# A nanobody against RuvC, substitution by substitution

A lone tyrosine lies among the strands of one surface of RuvC, the bacterial endonuclease that resolves Holliday junctions. Together with nearby helices and a loop, those strands form the site for this nanobody. All structures and binding outcomes here are predictions, and none has been tested by experiment.

Target sequence: MIVLGIDPGTANTGYGVVAQRRGRVVALDGGVIETPAGQALERRLATIHRRLCELIAEHRPVAVAVEDLYFGANARSAFAVGQARGVVLLAAGQHDLACSSYTPQQIKSAVCGSGRAEKLQVQQMVQRLLSLTELPRPDHAADALAVAICHTNRAPLAAAMVSA

Starting nanobody: DVQLVESGGGLVHPGGSLRLSCAASGRTSSIYAMGWFRQAPGKDREFVAAIRLNLGITYYADSVQGRFTISRDNDKNSVYLQMNSLKPEDTAVYYCAAMDENLLPRREENYDYWGRGTQVTVSS

Modelled complex:
């Protein structure tokens, strides 16, 4: 099972590609799609879309996983995340991929065993689970990998319960 | 600017080993990935191996998987290619390359900086 995890944002969209094999997870790819702040928004969103389609074509995931949108202290930041998230949903839909959303608490629980884990704890656990030689950086890449890991833990259980 | 200097090439018998080194200098803080490509006489340059410097994720061509290992040192400005169980078809000029955008590491066109290359010859 190959999962594309996304931490959406117009300036920085984190991505992580994780493969689950016999109860183990490995990282196939990871990084950040960066767009210049001075570039027109429609061009920034087009860049994000193009890069996502390239990742889907390269890795052929069976699912896309994203962090849930939540209201923050800054409405402009929430709007920007929503715009990038819409592009992720569009790319998944165009490729007939299911897109699942997870709360920060769900992601932390899946990765660390506690929904209240601190950011560094999540990063350390992502490094350990994926056998990365370095603490994952930047934060957006680490967050996207965590989302993908979360999906690998929840999707098999949900599918098994439905079948039963 | 980023400069890349390869070393460690040479002549070796089949089944032997070599270790290639690539040192990066200049504006190295912008490098996202480093990799190795090779070109045999009369053939196109092909991907060999790559590593994402910030994540440590490694990538290998199918033809070298299990025989070659890419790694980096602790100061992250140098990468190494350990080549074991060498075959005559591994004979080529090996190029170090670096990417200053977070693009797909297997694609030659995504690399911005290139070394001069080092010759590896595997011969009886």

Residues are numbered sequentially along each chain, not by an antibody scheme. Each candidate is compared with the working design, the best so far.

At the start, the nanobody's CDR2 loop lies against target residues 27 to 30 and the loop around Pro136, with binder Arg52 bonding to target Tyr15, Asp29 and Gly30. CDR1 reaches target Glu34, and CDR3 meets the helix bearing Arg51 and Glu58.

## 1. L55I and I57F

Q: What follows from substituting L55I and I57F together in CDR2?

A: The candidate is predicted to bind far more weakly and is dropped. Binder Leu55 rests on target Gly30 and Pro136, and binder Ile57 on Ala27 and Asp29. With both replaced, the nanobody cannot be placed reliably. Altered branching or added bulk may spoil the fit, but this pair cannot separate them.

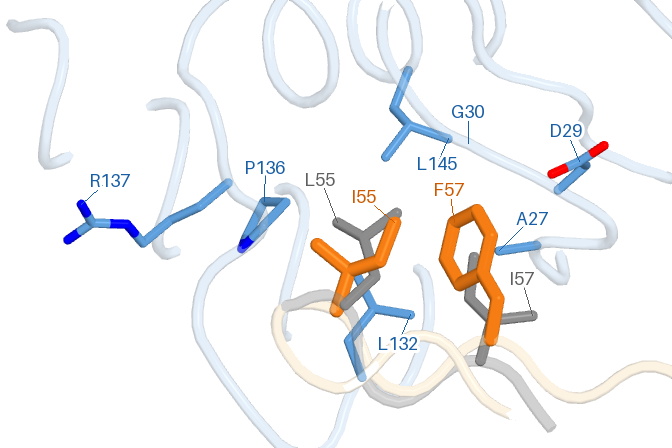
L55I and I57F near target Ala27, Asp29, Gly30 and Pro136, with old side chains gray, new ones orange and target residues blue. Throughout, dashed lines are the polar contacts of just the one model drawn; the description keeps to bonds found in a majority of the models.

## 2. N102S

Q: How does N102S, a shorter polar side chain in CDR3, fare?

A: The predicted effect is strongly positive, and this becomes the working design. Binder Asn102 touches target Gly31 and hydrogen-bonds through its backbone to Arg51. Serine keeps both, adds hydrogen bonds to Tyr15 and the Val32 backbone, and nestles against Val32. Its compact hydroxyl probably fits closer to the strand than the amide can.

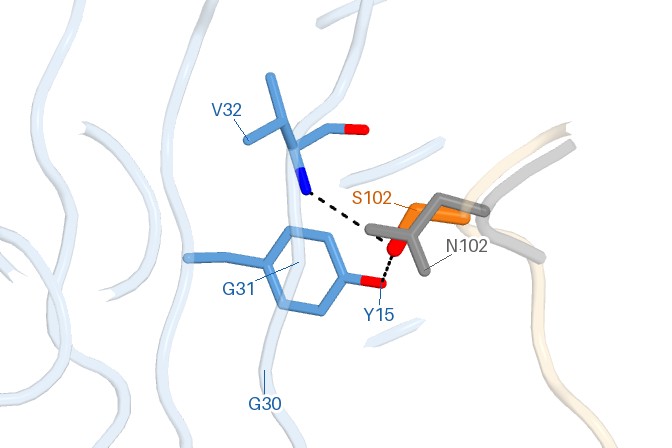
N102S beside target Tyr15, Gly31 and Val32.

## 3. S102G and R107K

Q: What do S102G and R107K do in CDR3?

A: This candidate is expected to be a much weaker binder, so Ser102 and Arg107 stay. Glycine gives up serine's hydrogen bonds and only grazes target Tyr15. Lysine keeps arginine's charge but loses its salt bridge to target Glu58. Binder Glu101 also approaches the like-charged target Glu34. Either substitution could be responsible.

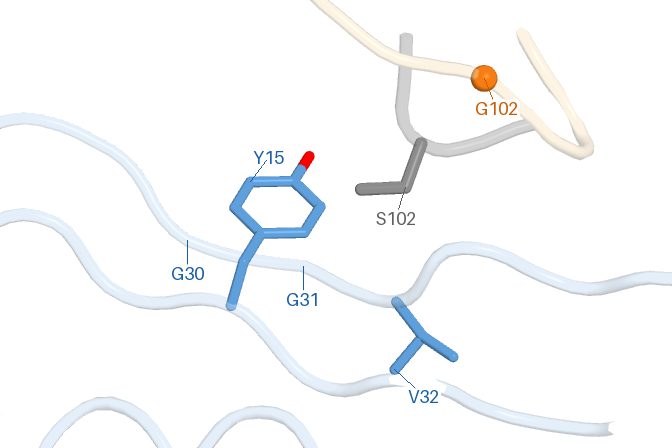
S102G beside target Tyr15, Gly31 and Val32.

## 4. Y32W

Q: What happens when Y32W enlarges an aromatic ring in CDR1?

A: It is predicted to bind more tightly, and Trp32 is carried forward. In the working design, binder Tyr32 only brushes target Glu34 and Pro138. Tryptophan settles against Val32 and Pro138, plausibly because its broad ring can span these nonpolar side chains. Binder Ser102 loses its contact with Gly31.

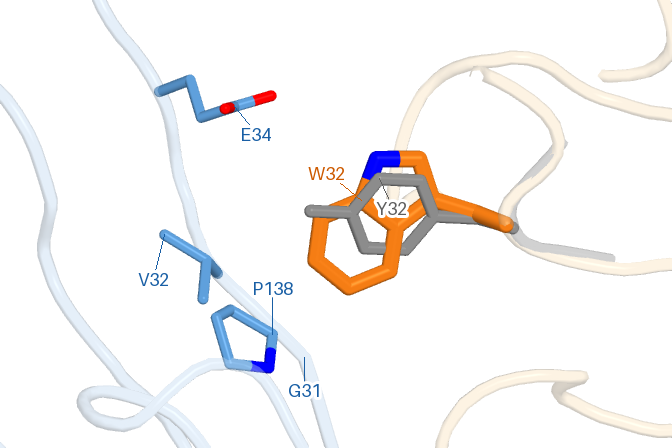
Y32W among target Val32, Glu34 and Pro138.

## 5. W32F and L103I

Q: How does W32F in CDR1 combine with L103I in CDR3?

A: The predicted effect is strongly negative, and neither is kept. Phenylalanine loses tryptophan's contacts with target Val32 and Pro138 and merely skims Glu34. Isoleucine lies against target Arg51, as leucine does. Contacts also shift in CDR2, and the pair alone cannot apportion the loss.

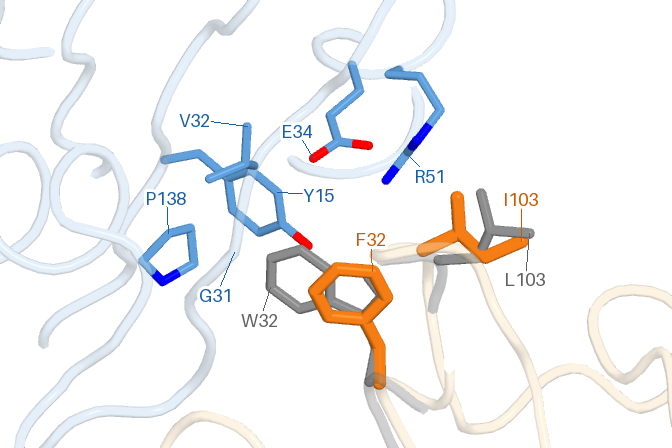
W32F and L103I with target Val32, Glu34, Arg51 and Pro138.

## 6. L103I

Q: And what does L103I do alone?

A: It is predicted to bind more weakly, so Leu103 stays. The contact with target Arg51 persists, and the same CDR2 shifts recur: binder Tyr59 stops leaning on Asp29 and bonds to the Leu28 backbone, while binder Asn54 and Leu55 gain contacts with Arg137 and Leu145. These changes do not clearly explain the loss. It is smaller than in candidate 5, suggesting that Phe32 adds a cost there.

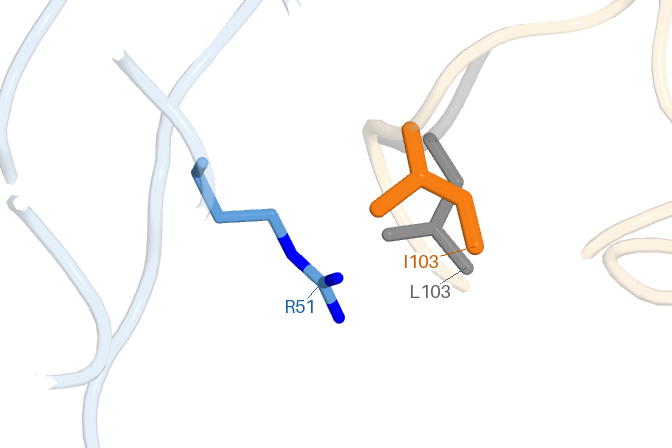
L103I beside target Arg51.

## 7. I57P

Q: What comes of placing proline in CDR2 with I57P?

A: A much weaker binder is expected, and the working design stands. Binder Ile57 covers target Ala27 and Asp29, whereas the proline candidate has no dependable modelled arrangement. Proline's shorter reach and constrained backbone may both disturb the fit.

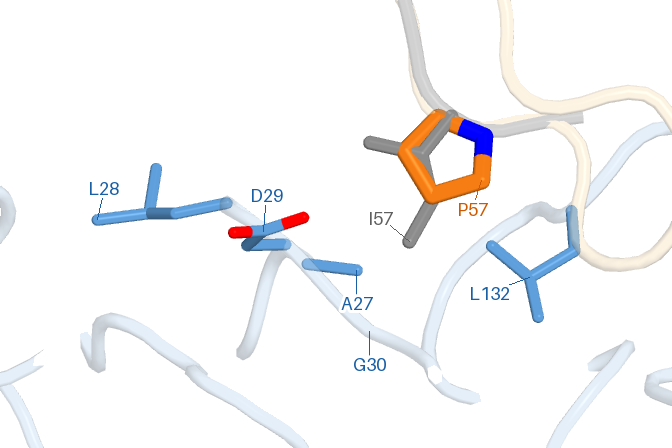
I57P, laid onto the earlier design's pose, near target Ala27, Leu28 and Asp29.

## 8. G56Q

Q: What changes when G56Q adds a polar side chain to CDR2?

A: Predicted binding is about the same, and Gly56 is retained. Glycine hardly meets target Thr133 and Glu134. Glutamine hydrogen-bonds to both backbones and to the Thr133 side chain, and lies along Glu134. These bonds may simply replace bonds to water, leaving little net gain.

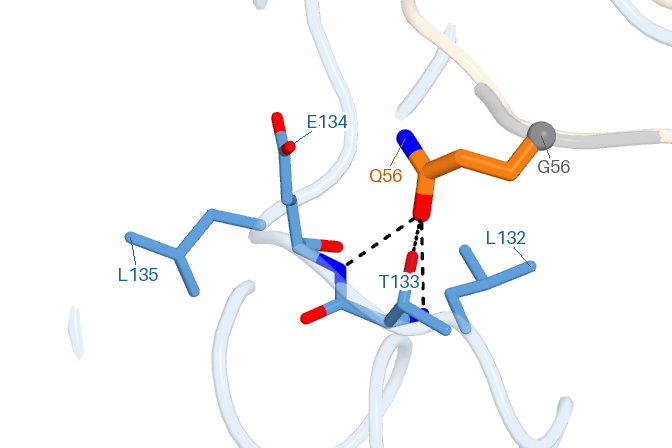
G56Q beside target Thr133 and Glu134.

## 9. I57F

Q: How does I57F behave without L55I?

A: The predicted effect is strongly negative, so Ile57 remains. Isoleucine's seat on target Ala27 and Asp29 gives way to no trustworthy placement of the nanobody. With proline also disfavored, this spot seems to need a particular shape, beyond nonpolar character. I57F could account for candidate 1, leaving L55I unresolved.

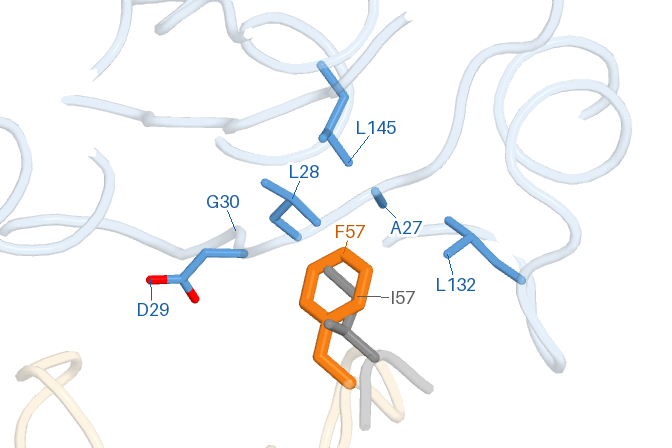
I57F near target Ala27, Asp29 and Leu145.

## 10. W32T

Q: What if W32T puts a small polar residue in CDR1?

A: The expected binding is roughly unchanged, and Trp32 stays. Threonine makes no lasting target contact, giving up Val32 and Pro138, and binder Ser102 loses its bond to the Val32 backbone. Framework Arg72 gains contact with target Glu134, which may compensate. The contacts leave this result largely unexplained, but a large ring is evidently not essential.

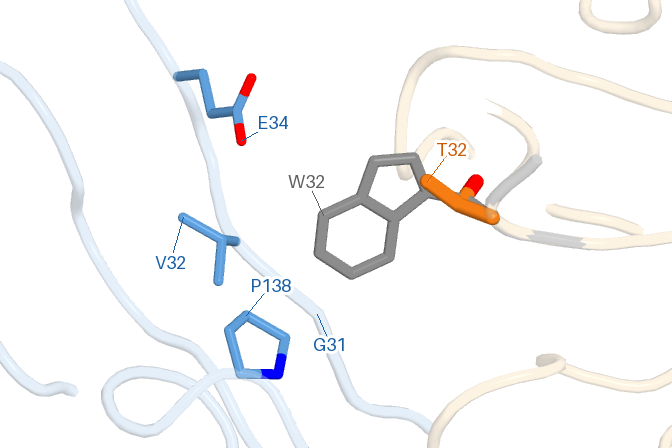
W32T with target Val32, Glu34 and Pro138.

## 11. I31L and N54G

Q: What results from I31L in CDR1 with N54G in CDR2?

A: This candidate is expected to be a stronger binder and becomes the working design. Neither residue at binder position 31 holds a steady target contact. Gly54 loses asparagine's packing against target Arg137, keeps the backbone-to-backbone hydrogen bond with it, and adds a backbone bond to Glu134. Binder Trp32 also gains contact with Glu34. Glycine's flexibility may help the loops meet, though neither substitution is tested alone.

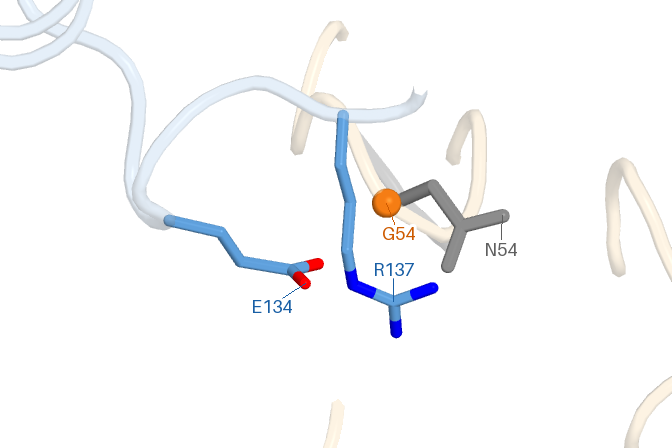
N54G beside target Glu134 and Arg137.

## 12. S102D

Q: What does a negative charge in CDR3, from S102D, bring?

A: The candidate is predicted to bind more weakly and is set aside. Like serine, aspartate bonds to target Tyr15, Arg51 and the Val32 backbone. It even adds a salt bridge to Arg51 and presses against Tyr15 and Gly31. Stripping water from a carboxylate in such close quarters may cost more than the bridge returns.

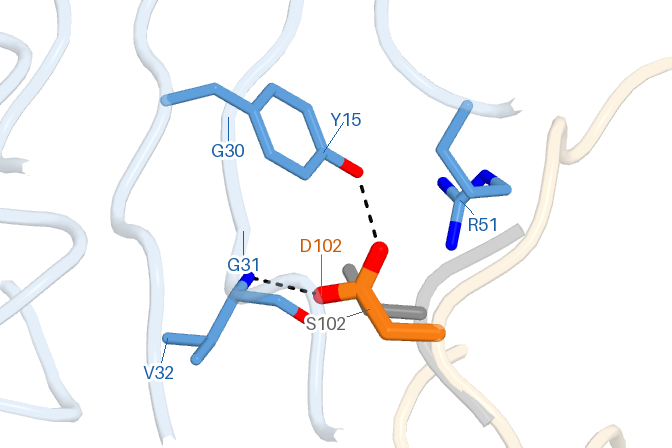
S102D among target Tyr15, Gly31, Val32 and Arg51.

## 13. P105K and R106K

Q: How do neighboring lysines, P105K and R106K, affect CDR3?

A: Binding is predicted to be far weaker, and both are discarded. Binder Pro105 only brushes target Asp29, as Arg106 does Glu58, yet the lysine candidate yields no reliable complex. Such faint contacts do not explain the loss. Proline may help shape the loop, but the two effects cannot be separated.

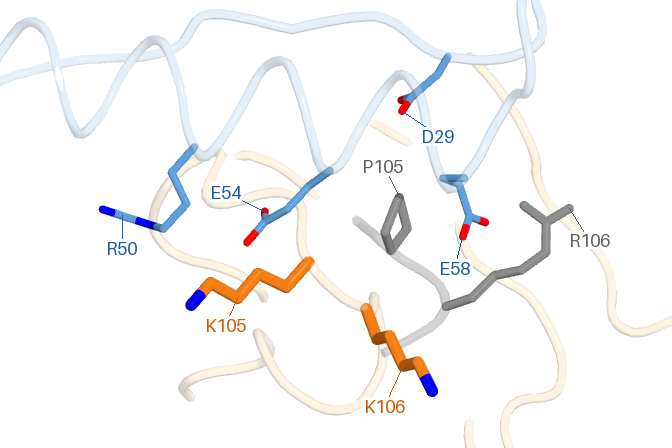
P105K and R106K, laid onto the earlier design's pose, near target Asp29, Glu54 and Glu58.

## 14. L55H

Q: What is the effect of L55H, a polar ring in CDR2?

A: It is strongly negative in the prediction, so Leu55 is kept. Leucine fits against target Gly30, Pro136 and Ala141. Histidine still meets Gly30 and Pro136 and adds a hydrogen bond to the Gly30 backbone, but loses Ala141. A flat, polar ring probably fills this largely nonpolar spot less well.

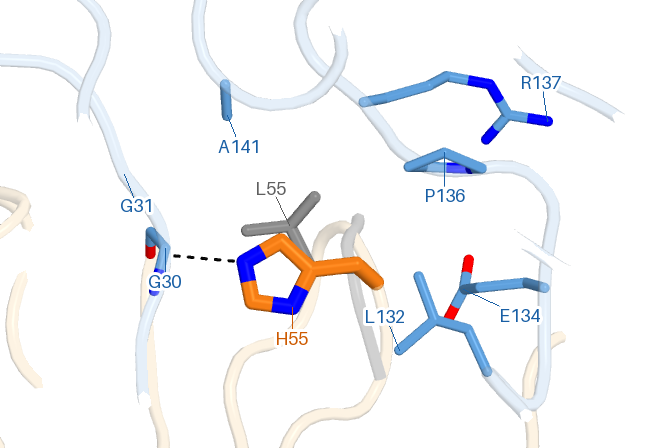
L55H among target Gly30, Pro136 and Ala141.

## 15. G56K and S102Y

Q: What happens with G56K in CDR2 and S102Y in CDR3?

A: A far weaker binder is expected, and the working design is unchanged. Binder Gly56 scarcely touches target Thr133 and Glu134, while Ser102 bonds to Tyr15, Val32 and Arg51. With both enlarged, no convincing arrangement emerges. Since position 56 accepts glutamine, crowding by Tyr102 is the likelier cause, though lysine is not cleared.

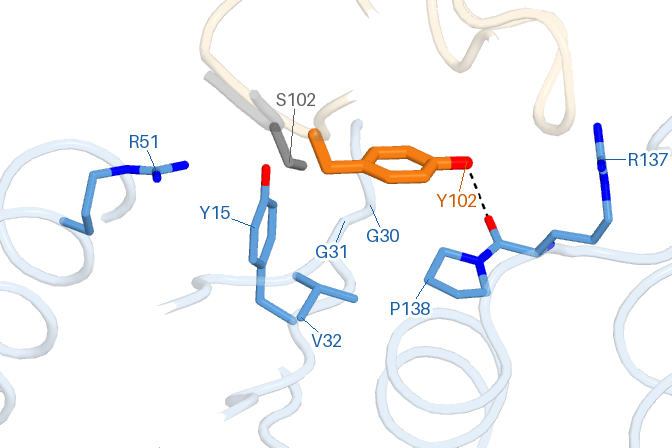
S102Y near target Tyr15, Gly31, Val32 and Arg51.

## What RuvC wants from a binder

The best design is candidate 11, carrying I31L, Y32W, N54G and N102S. It has a confidently modelled interface and is predicted to bind far more tightly than the start.

Final nanobody: DVQLVESGGGLVHPGGSLRLSCAASGRTSSLWAMGWFRQAPGKDREFVAAIRLGLGITYYADSVQGRFTISRDNDKNSVYLQMNSLKPEDTAVYYCAAMDESLLPRREENYDYWGRGTQVTVSS

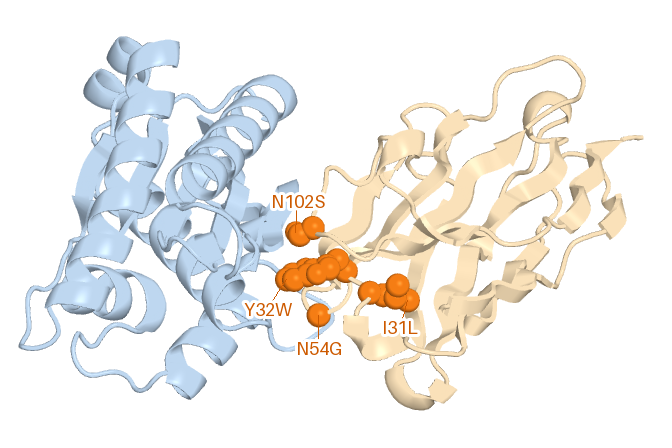
The final complex, with the target pale blue, the binder pale orange and side chains that differ from the start as orange spheres.

The predictions favor a small, neutral hydrogen-bonding residue at binder position 102, where serine engages target Tyr15, Val32 and Arg51. They also favor closely fitted aliphatic side chains: Leu55 on target Gly30, Pro136 and Ala141, Ile57 on Ala27 and Asp29, and Leu103 on Arg51. Tryptophan suits position 32, although threonine does about as well. Gly54, introduced together with Leu31, bonds through its backbone to the target loop.

Around these, binder Arg52 and Tyr59 hold target Asp29, Leu104 and Arg107 meet Glu58, and framework Arg72 pairs with Glu134. These contacts are modelled, but none is tested in isolation.

The predictions argue against phenylalanine or proline at 57, histidine at 55, aspartate at 102, isoleucine at 103 and the paired lysines at 105 and 106. On this surface they favor side chains that fit, and an extra hydrogen bond or salt bridge does not reliably help.